# Mutating a nanobody against a DUF7684 domain-containing protein

The surface covered by this nanobody consisted of helices and an adjoining loop on a DUF7684 domain-containing protein from Planctomycetota. It mixed exposed aromatic rings with acidic side chains. All structures and binding outcomes described here were computed, not measured.

Target sequence: MRLIAQQGDRRFWFLRLKPPYDTAIPDFGTPFVAIVLACDPTIAPDIQAAISAELVAKDCRYVLAWGVDSSSWDDSVDWAFIATDPEFNPPNDRMVMTTCHDNETIDDVICFALRSTNFGLHKSHDYLALMIGNSSEIESDVLSAIRSKLITP

Starting nanobody: QVKLEESGGGSVQTGGSLRLTCAASGRTDTLNLMGWFRQAPGKEREFVSGIDWRFGFTGYADSVKGRFTISRDNAKNTVDLQMNSLKPEDTAIYYCAANPNRGGRLKRDYIDYWGQGTQVTVSS

This is the structural model for those sequences.
Amino acid sequence: MRLIAQQGDRRFWFLRLKPPYDTAIPDFGTPFVAIVLACDPTIAPDIQAAISAELVAKDCRYVLAWGVDSSSWDDSVDWAFIATDPEFNPPNDRMVMTTCHDNETIDDVICFALRSTNFGLHKSHDYLALMIGNSSEIESDVLSAIRSKLITP
Amino acid sequence: QVKLEESGGGSVQTGGSLRLTCAASGRTDTLNLMGWFRQAPGKEREFVSGIDWRFGFTGYADSVKGRFTISRDNAKNTVDLQMNSLKPEDTAIYYCAANPNRGGRLKRDYIDYWGQGTQVTVSS
């Protein structure tokens, strides 16, 4: 995982997960935003579930899903939150917000993350671009989109 | 339109094992969350374990955690509860439960479908 950009008190991180998807997601110690870039159409649901559970356990509060079957990532994260309660009925004060971005560009998703991912009175300082699978083209597009936001206000 | 049928109940001694199976039939394409509840004599029906159909997230009541394992088979439309290290306190009627709604919960008041129940008796 690497820091790819910083804008004021906001930090933008990049992490690529590759099969067998056993790399740990970082613990930022504070609430964070994840931008899930789904690039593996063959990922098994139980692997999605494990990744989603780790995001929730490490205090992710907003997931923006983009890419292949992006709504399935919303669903997996929603279930990961629901499952934090053994009876599948957690209190709503720690709810993870999820959005899917099927018809948007990577640039649109980054803009959305910067403008629209506050949670109540909290302001996010850490943004994780989490790539699921392999695409050097999409990786390049994500890095370029994030870096461009630091050049132009 | 979902029917739930339990099997595998019976009598066993303390420390023994049983495996319960719940078979779902009918409109099973609408299932999202399934699980097990139990009711001992004179007590309210209480949550035991649950599993979501799609991703396989599981939940367990504290009293059974580490001893019971829930699993699903989407092809057979079944949910199993493997019960190990059974105690007399586990004696109850065990009910399969299903909630077909994504926003549904495995809370008694939100369950849409119940099985008929199967007796589990654990003797000293």
């Amino acid at each position: 995982m690497r820091l790819i950009a910083q804008q004021g008190d906001r930090r933008f991180w990049f992490l690529r997960l590759k099969p067998p998807y056993d790399t740990a997601i970082p613990d930022f110690g504070t609430p964070f935003v994840a931008i899930v870039l789904a690039c593996d159409p063959t990922i098994a649901p139980d692997i999605q579930a494990a990744i989603s559970a780790e995001l929730v356990a490490k205090d992710c509060r907003y997931v923006l899903a983009w890419g292949v079957d992006s709504s399935s990532w919303d669903d997996s994260v929603d279930w990961a939150f629901i499952a934090t309660d053994p009876e599948f009925n957690p209190p709503n004060d720690r709810m993870v917000m999820t959005t899917c971005h099927d018809n948007e560009t990577i640039d649109d998703v980054i803009c959305f993350a910067l403008r629209s991912t506050n949670f109540g009175l909290h302001k996010s300082h850490d943004y994780l671009a989490l790539m699921i699978g392999n695409s050097s083209e999409i990786e390049s597009d994500v890095l370029s989109a994030i870096r461009s936001k630091l050049i132009t206000p | 339109q979902v029917k739930l049928e339990e099997s595998g109940g019976g009598s066993v001694q303390t420390g023994g094992s049983l495996r319960l199976t719940c078979a779902a039939s009918g409109r099973t394409d609408t299932l999202n969350l399934m699980g097990w509840f139990r009711q001992a004599p004179g007590k309210e029906r209480e949550f035991v374990s649950g599993i979501d159909w799609r991703f396989g997230f599981t939940g367990y009541a504290d009293s059974v955690k580490g001893r019971f394992t829930i699993s699903r088979d989407n092809a057979k439309n079944t949910v199993d509860l493997q019960m190990n290290s059974l105690k007399p306190e586990d004696t109850a009627i065990y009910y399969c439960a299903a909630n077909p709604n994504r926003g549904g919960r495995l809370k008694r008041d939100y369950i849409d479908y119940w099985g008929q129940g199967t007796q589990v008796t654990v003797s000293s």

Residues are numbered sequentially along each chain, not by an antibody scheme. In the starting model, the binder's Leu33, Asp52, Phe55 and Phe57 gathered around the target's helical Trp79, while its Arg54 and Arg102 formed salt bridges with the target's Asp75. The binder's Phe47, Arg105 and Leu106 met the target loop running from Pro86 to Asn89. Each step mutated the running best, initially this starting design, and was compared with it.

## Step 1: Phe55Ile

Phe55Ile, in CDR2, sharply decreased predicted affinity. The phenylalanine ring had rested against the target's Pro45, Asp75, Ser76 and Trp79, whereas the variant could not be placed on the target with confidence. Isoleucine is also hydrophobic, but it branches at the beta carbon, next to the backbone, and may have lacked the shape and reach to fill this site.

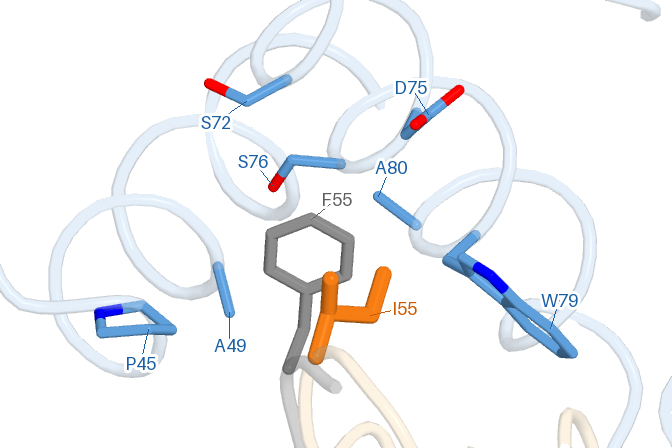
Phe55Ile laid onto the earlier pose near the target's Pro45, Asp75, Ser76 and Trp79, with the old side chain gray, the new one orange and target residues blue. In every panel, a dashed line is a polar contact in that particular model; the text goes by what most predictions agree on, which may be fewer bonds.

## Step 2: Phe57Ile/Arg105Asn

Phe57Ile/Arg105Asn was predicted to be strongly deleterious. In CDR2, Phe57 had covered the target's Ala49, Trp79, Ala80 and Ala83, a nonpolar patch suited to a broad ring. In CDR3, Arg105 had hydrogen-bonded to the target's Asn89. With both side chains shortened, no reliable binding mode emerged, and the loss could not be assigned to either mutation.

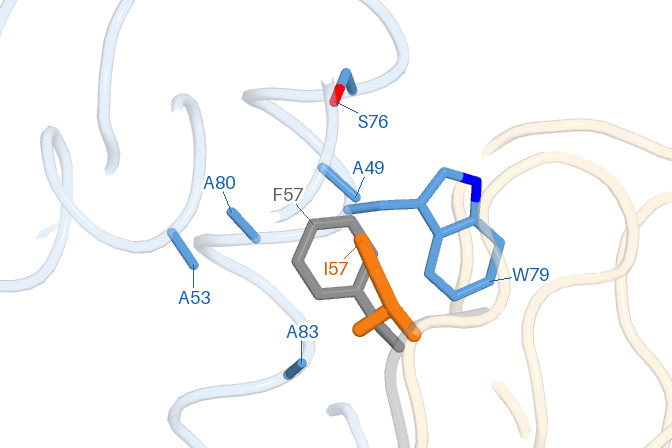
Phe57Ile with the target's Ala49, Trp79, Ala80 and Ala83.

## Step 3: Asp52Gln/Tyr110Ala

With Asp52Gln/Tyr110Ala, predicted affinity increased greatly, and the variant became the running best. Position 52 in CDR2 lay against the target's Trp79 before and after, while neither residue at position 110 in CDR3 held a steady contact. The binder's Lys107 also gained contact with the target's Asn89. Removing a negative charge near an acidic surface may have helped, as may a change in how CDR3 settled, but neither mutation was tested alone.

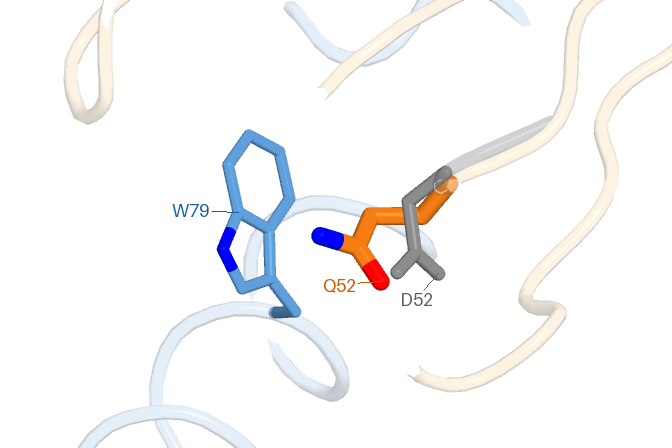
Asp52Gln beside the target's Trp79.

## Step 4: Phe55Leu

Phe55Leu was predicted to be neutral, so the running best kept phenylalanine. Leucine retained the target's Asp75 and Ser76 and reached Ser72, but left Pro45 and Trp79 as the nanobody shifted. The binder's Arg54 gained a hydrogen bond to the target's Ser71, and its Phe47 exchanged Pro86 for Phe88. Meanwhile, the binder's Asn32 and Leu33 lost Trp79 and Phe88, respectively. Leucine, which branches farther out than isoleucine, apparently allowed a different but comparable fit.

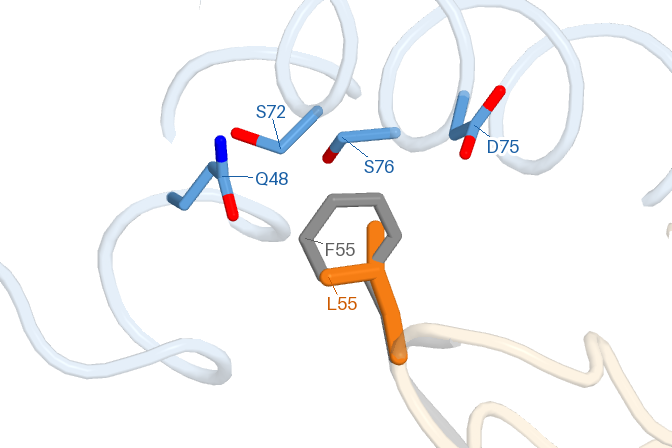
Phe55Leu near the target's Ser72, Asp75 and Ser76, with the old binder laid onto the new pose.

## Step 5: Leu106Thr

By the model, Leu106Thr made the nanobody much less likely to bind. This CDR3 leucine had leaned on the target's Phe88, and with threonine the binder's position became uncertain. A short, partly polar side chain was probably a poor partner for the aromatic ring.

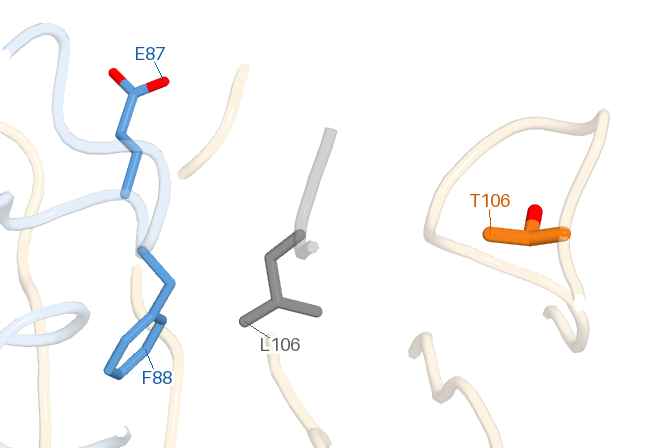
Leu106Thr laid onto the earlier pose beside the target's Glu87 and Phe88.

## Step 6: Phe55Val

Predicted affinity fell steeply with Phe55Val. The ring that had spanned the target's Pro45, Asp75, Ser76 and Trp79 was gone, and no dependable complex was found. Valine is beta-branched like isoleucine and smaller still, which supported the inference that hydrophobicity without reach was insufficient here.

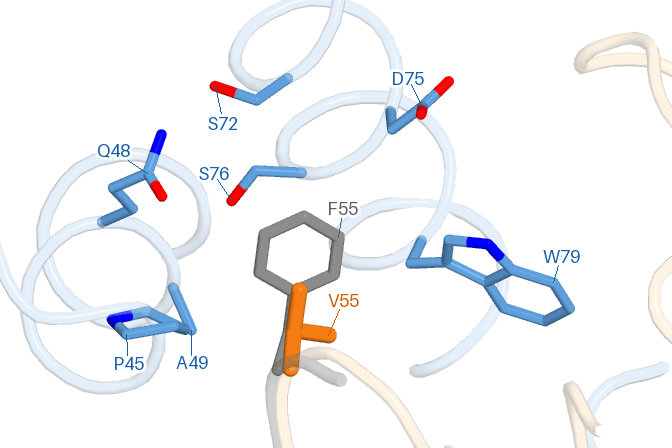
Phe55Val laid onto the earlier pose near the target's Pro45, Asp75, Ser76 and Trp79.

## Step 7: Asn32Gln

Asn32Gln, in CDR1, was predicted to be beneficial and joined Asp52Gln/Tyr110Ala in the running best. Both side chains touched the target's Trp79, so the contacts alone did not explain the gain. Glutamine keeps the amide and adds a methylene group, which may have let it lie more comfortably against the indole ring.

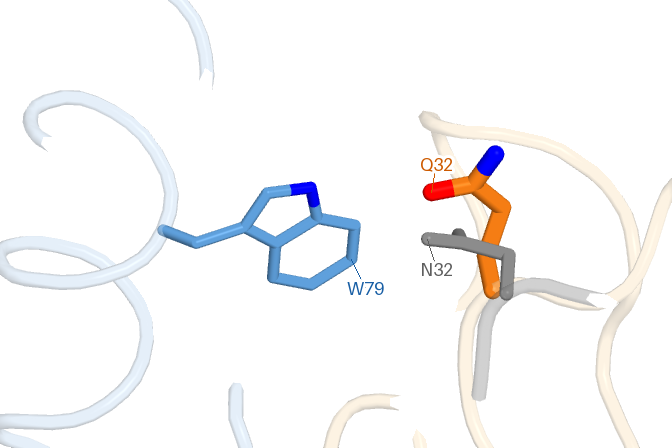
Asn32Gln beside the target's Trp79.

## Step 8: Gly50Asn

Gly50Asn, in CDR2, brought a large decrease in predicted affinity. Glycine had only grazed the target's Phe88, and asparagine made fuller contact with it. However, the binder's Leu106 lost both its own contact with Phe88 and its backbone-to-backbone hydrogen bond with the target's Glu87. The added side chain seemed to displace a more valuable interaction than it supplied.

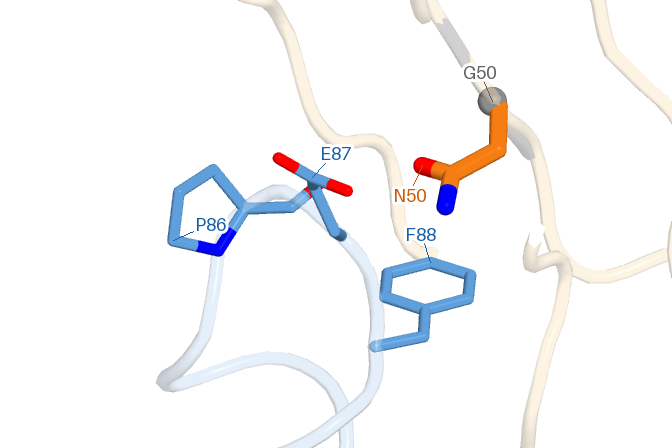
Gly50Asn with the target's Pro86, Glu87 and Phe88.

## Step 9: Trp53Pro

Trp53Pro left predicted affinity essentially unchanged and was not kept. Neither residue at this CDR2 position consistently touched the target, which may explain why so drastic a substitution was tolerated. The neighboring Arg54 lost a salt bridge with the target's Asp69, at no evident net cost.

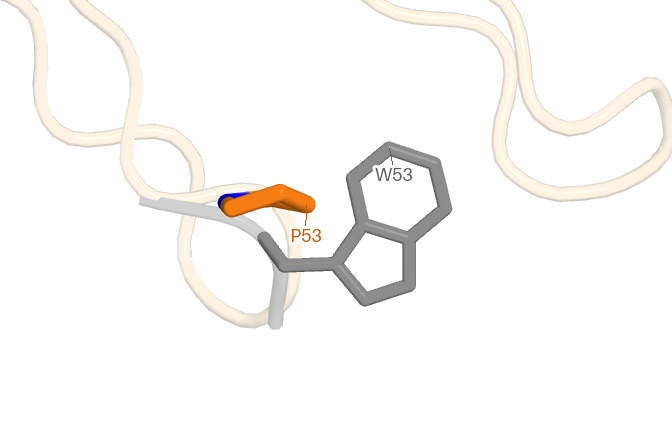
Trp53Pro, with no target residue close enough to be drawn.

## Step 10: Phe55Tyr/Gly59Ala

The CDR2 pair Phe55Tyr/Gly59Ala was far less likely to bind, by the model, which could not settle on a placement for it. Tyrosine added a hydroxyl to the ring lying against the target's Pro45, Asp75, Ser76 and Trp79. Alanine added a methyl group where glycine had skimmed the target's Pro86 and Phe88. This step alone could not separate their effects.

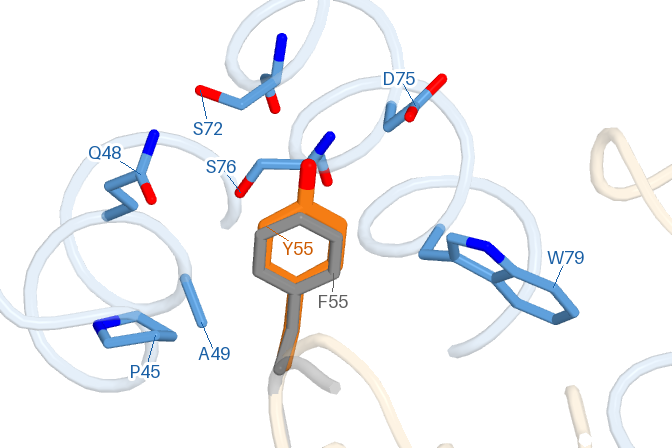
Phe55Tyr laid onto the earlier pose near the target's Pro45, Asp75, Ser76 and Trp79.

## Step 11: Gly103Phe

Gly103Phe, in CDR3, had no appreciable effect on predicted affinity, and glycine stayed. Neither residue formed a lasting contact with the target. The large hydrophobic ring presumably added nothing because it found no surface to bury itself against.

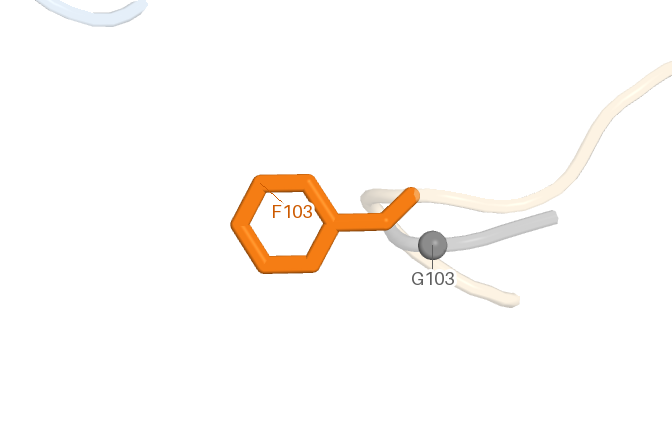
Gly103Phe, with no target residue near enough to be shown.

## Step 12: Phe55Gln

Phe55Gln was predicted to be highly deleterious. Glutamine kept the target's Ser76 and touched Ala49, but gave up Pro45, Asp75 and Trp79. The binder also lost Arg54's salt bridge with the target's Asp69 and Leu106's backbone hydrogen bond with Glu87. Since leucine had been tolerated, this site appeared to need nonpolar bulk as well as reach.

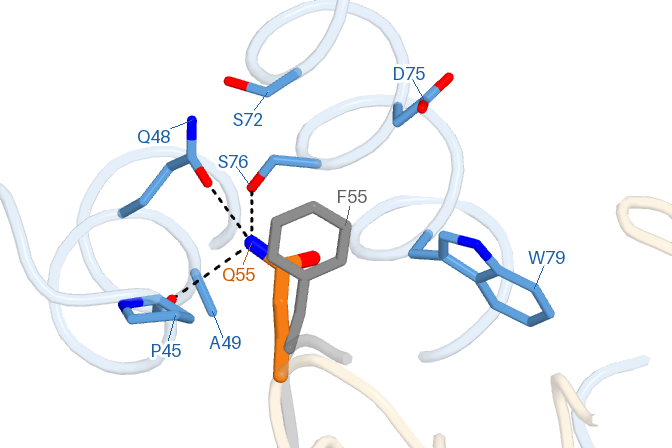
Phe55Gln among the target's Pro45, Ala49, Asp75, Ser76 and Trp79.

## Step 13: Lys107Tyr

Lys107Tyr, in CDR3, lowered predicted affinity by a wide margin. Lysine had lightly brushed the target's Glu87 and Asn89, whereas tyrosine rested on Asn89 alone. These contacts hardly accounted for so large a drop. One plausible cause was the removal of a positive charge near the acidic Glu87, since electrostatic attraction does not require close packing.

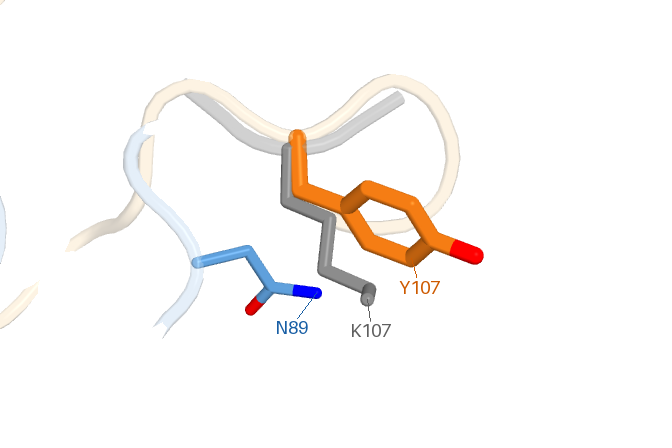
Lys107Tyr beside the target's Asn89, with the old binder laid onto the new pose.

## Step 14: Gly59Ala

Gly59Ala on its own greatly decreased predicted affinity. Glycine had sat at the edge of the target's Pro86 and Phe88, and with alanine no trustworthy arrangement was obtained. The methyl group may have disturbed that close approach or the local backbone while offering little contact in return. This mutation was enough to reproduce the outcome of step 10, leaving the effect of Phe55Tyr unknown.

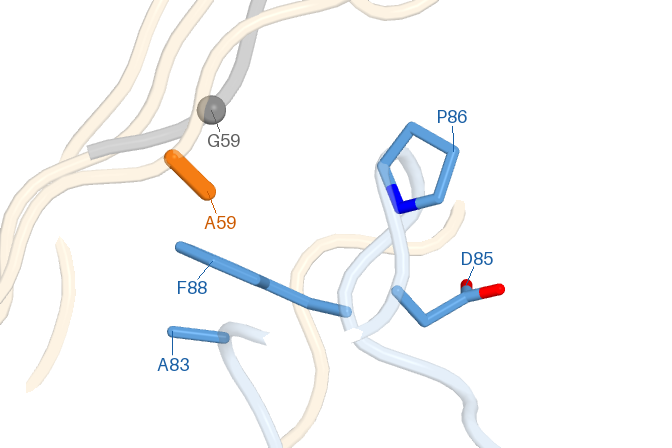
Gly59Ala with the target's Ala83, Asp85, Pro86 and Phe88.

## Step 15: Leu33Asn

The CDR1 mutation Leu33Asn made binding less likely, by the model. Leucine had bridged the target's Trp79 and Phe88, but asparagine touched only Phe88. The binder's Gln32 also lost Trp79, although its Gln52 gained Phe88. A nonpolar side chain probably suited the space between these aromatic rings better than an amide did.

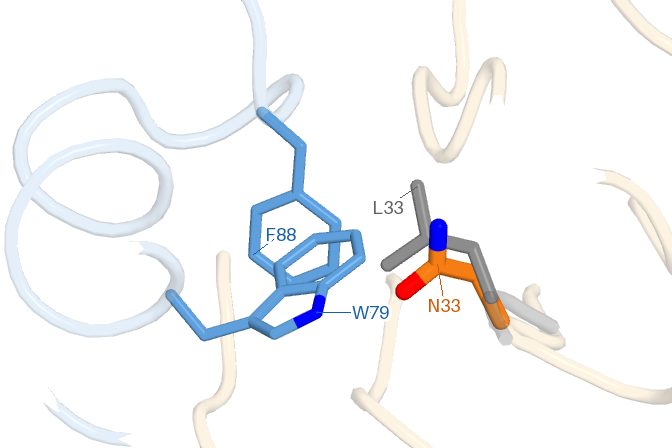
Leu33Asn with the target's Trp79 and Phe88.

## Step 16: Gly59Trp

Predicted affinity decreased with Gly59Trp, though less than it had with alanine. Where glycine had made only glancing contact, tryptophan spread over the target's Trp79, Ile82, Ala83, Pro86 and Phe88 and hydrogen-bonded to the backbone of Asp85. The binder's Phe47 and Arg105 gained Phe88, but Phe47 lost Pro86 and Glu87, and Gln32 lost Trp79. Both replacements at position 59 may have upset the original fit, with tryptophan's new contacts partly compensating.

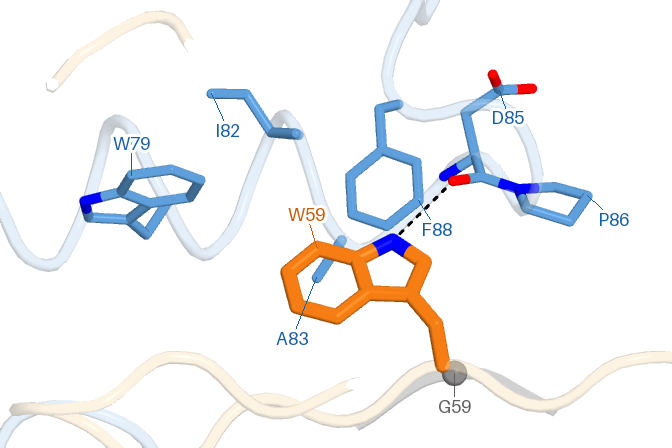
Gly59Trp with the target's Trp79, Ile82, Ala83, Asp85, Pro86 and Phe88.

## Step 17: Leu106Met

Leu106Met increased predicted affinity and was taken into the running best. Methionine preserved the backbone hydrogen bond with the target's Glu87 and the contact with Phe88, and it also nestled against Glu87. Together with the threonine result, this suggested that a long, flexible, nonpolar side chain followed the target loop best.

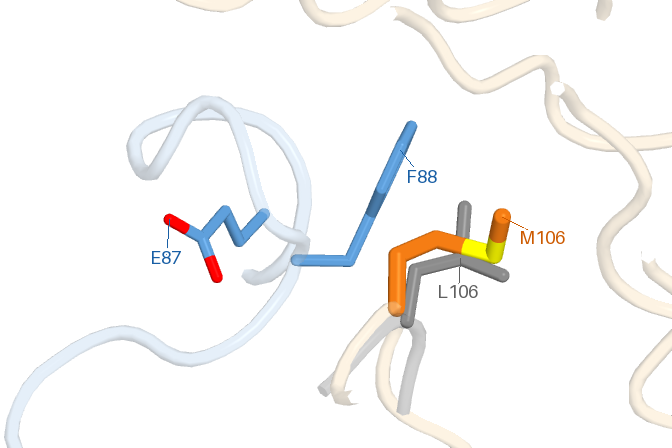
Leu106Met beside the target's Glu87 and Phe88.

## The final design

The best design overall carried Asn32Gln/Asp52Gln/Leu106Met/Tyr110Ala. Its predicted affinity was far higher than that of the starting nanobody, and its interface was modelled with confidence.

Final nanobody: QVKLEESGGGSVQTGGSLRLTCAASGRTDTLQLMGWFRQAPGKEREFVSGIQWRFGFTGYADSVKGRFTISRDNAKNTVDLQMNSLKPEDTAIYYCAANPNRGGRMKRDAIDYWGQGTQVTVSS

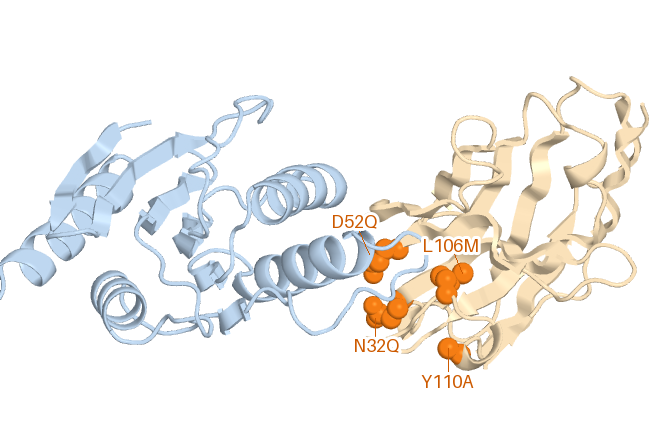
The whole final complex, with the target pale blue, the binder pale orange and side chains that differ from the start as orange spheres.

## What the predictions favor for this target

The predictions favored a binder that enclosed the target's Trp79 and Phe88. Around Trp79 stood the binder's Gln32, Leu33, Gln52, Phe55 and Phe57, although Gln52 and Phe57 were never varied in isolation. Position 32 did better with glutamine than asparagine, and position 33 with nonpolar leucine, which spanned both rings. Position 55 needed nonpolar bulk extending well beyond the backbone: phenylalanine, or leucine with a shifted fit.

Along the target loop, the binder's Phe47 met Pro86 and Glu87, and its Arg105 hydrogen-bonded to Asn89. Position 106 favored a long hydrophobic side chain, with methionine the best tried. Positive charges complemented the target's acids in the final model, where Arg54 paired with Asp69 and Asp75, Arg102 with Asp75 and Asp78, and Lys107 with Glu87.

The predictions argued against beta-branched side chains at position 55, polar replacements at 33, 55 or 106, tyrosine in place of Lys107, and filling in the glycines at 50 and 59. Mutations at 53 and 103, away from the contact surface, brought no gain. New contacts were no advantage when they displaced those already holding the target's Trp79 and the loop around Phe88.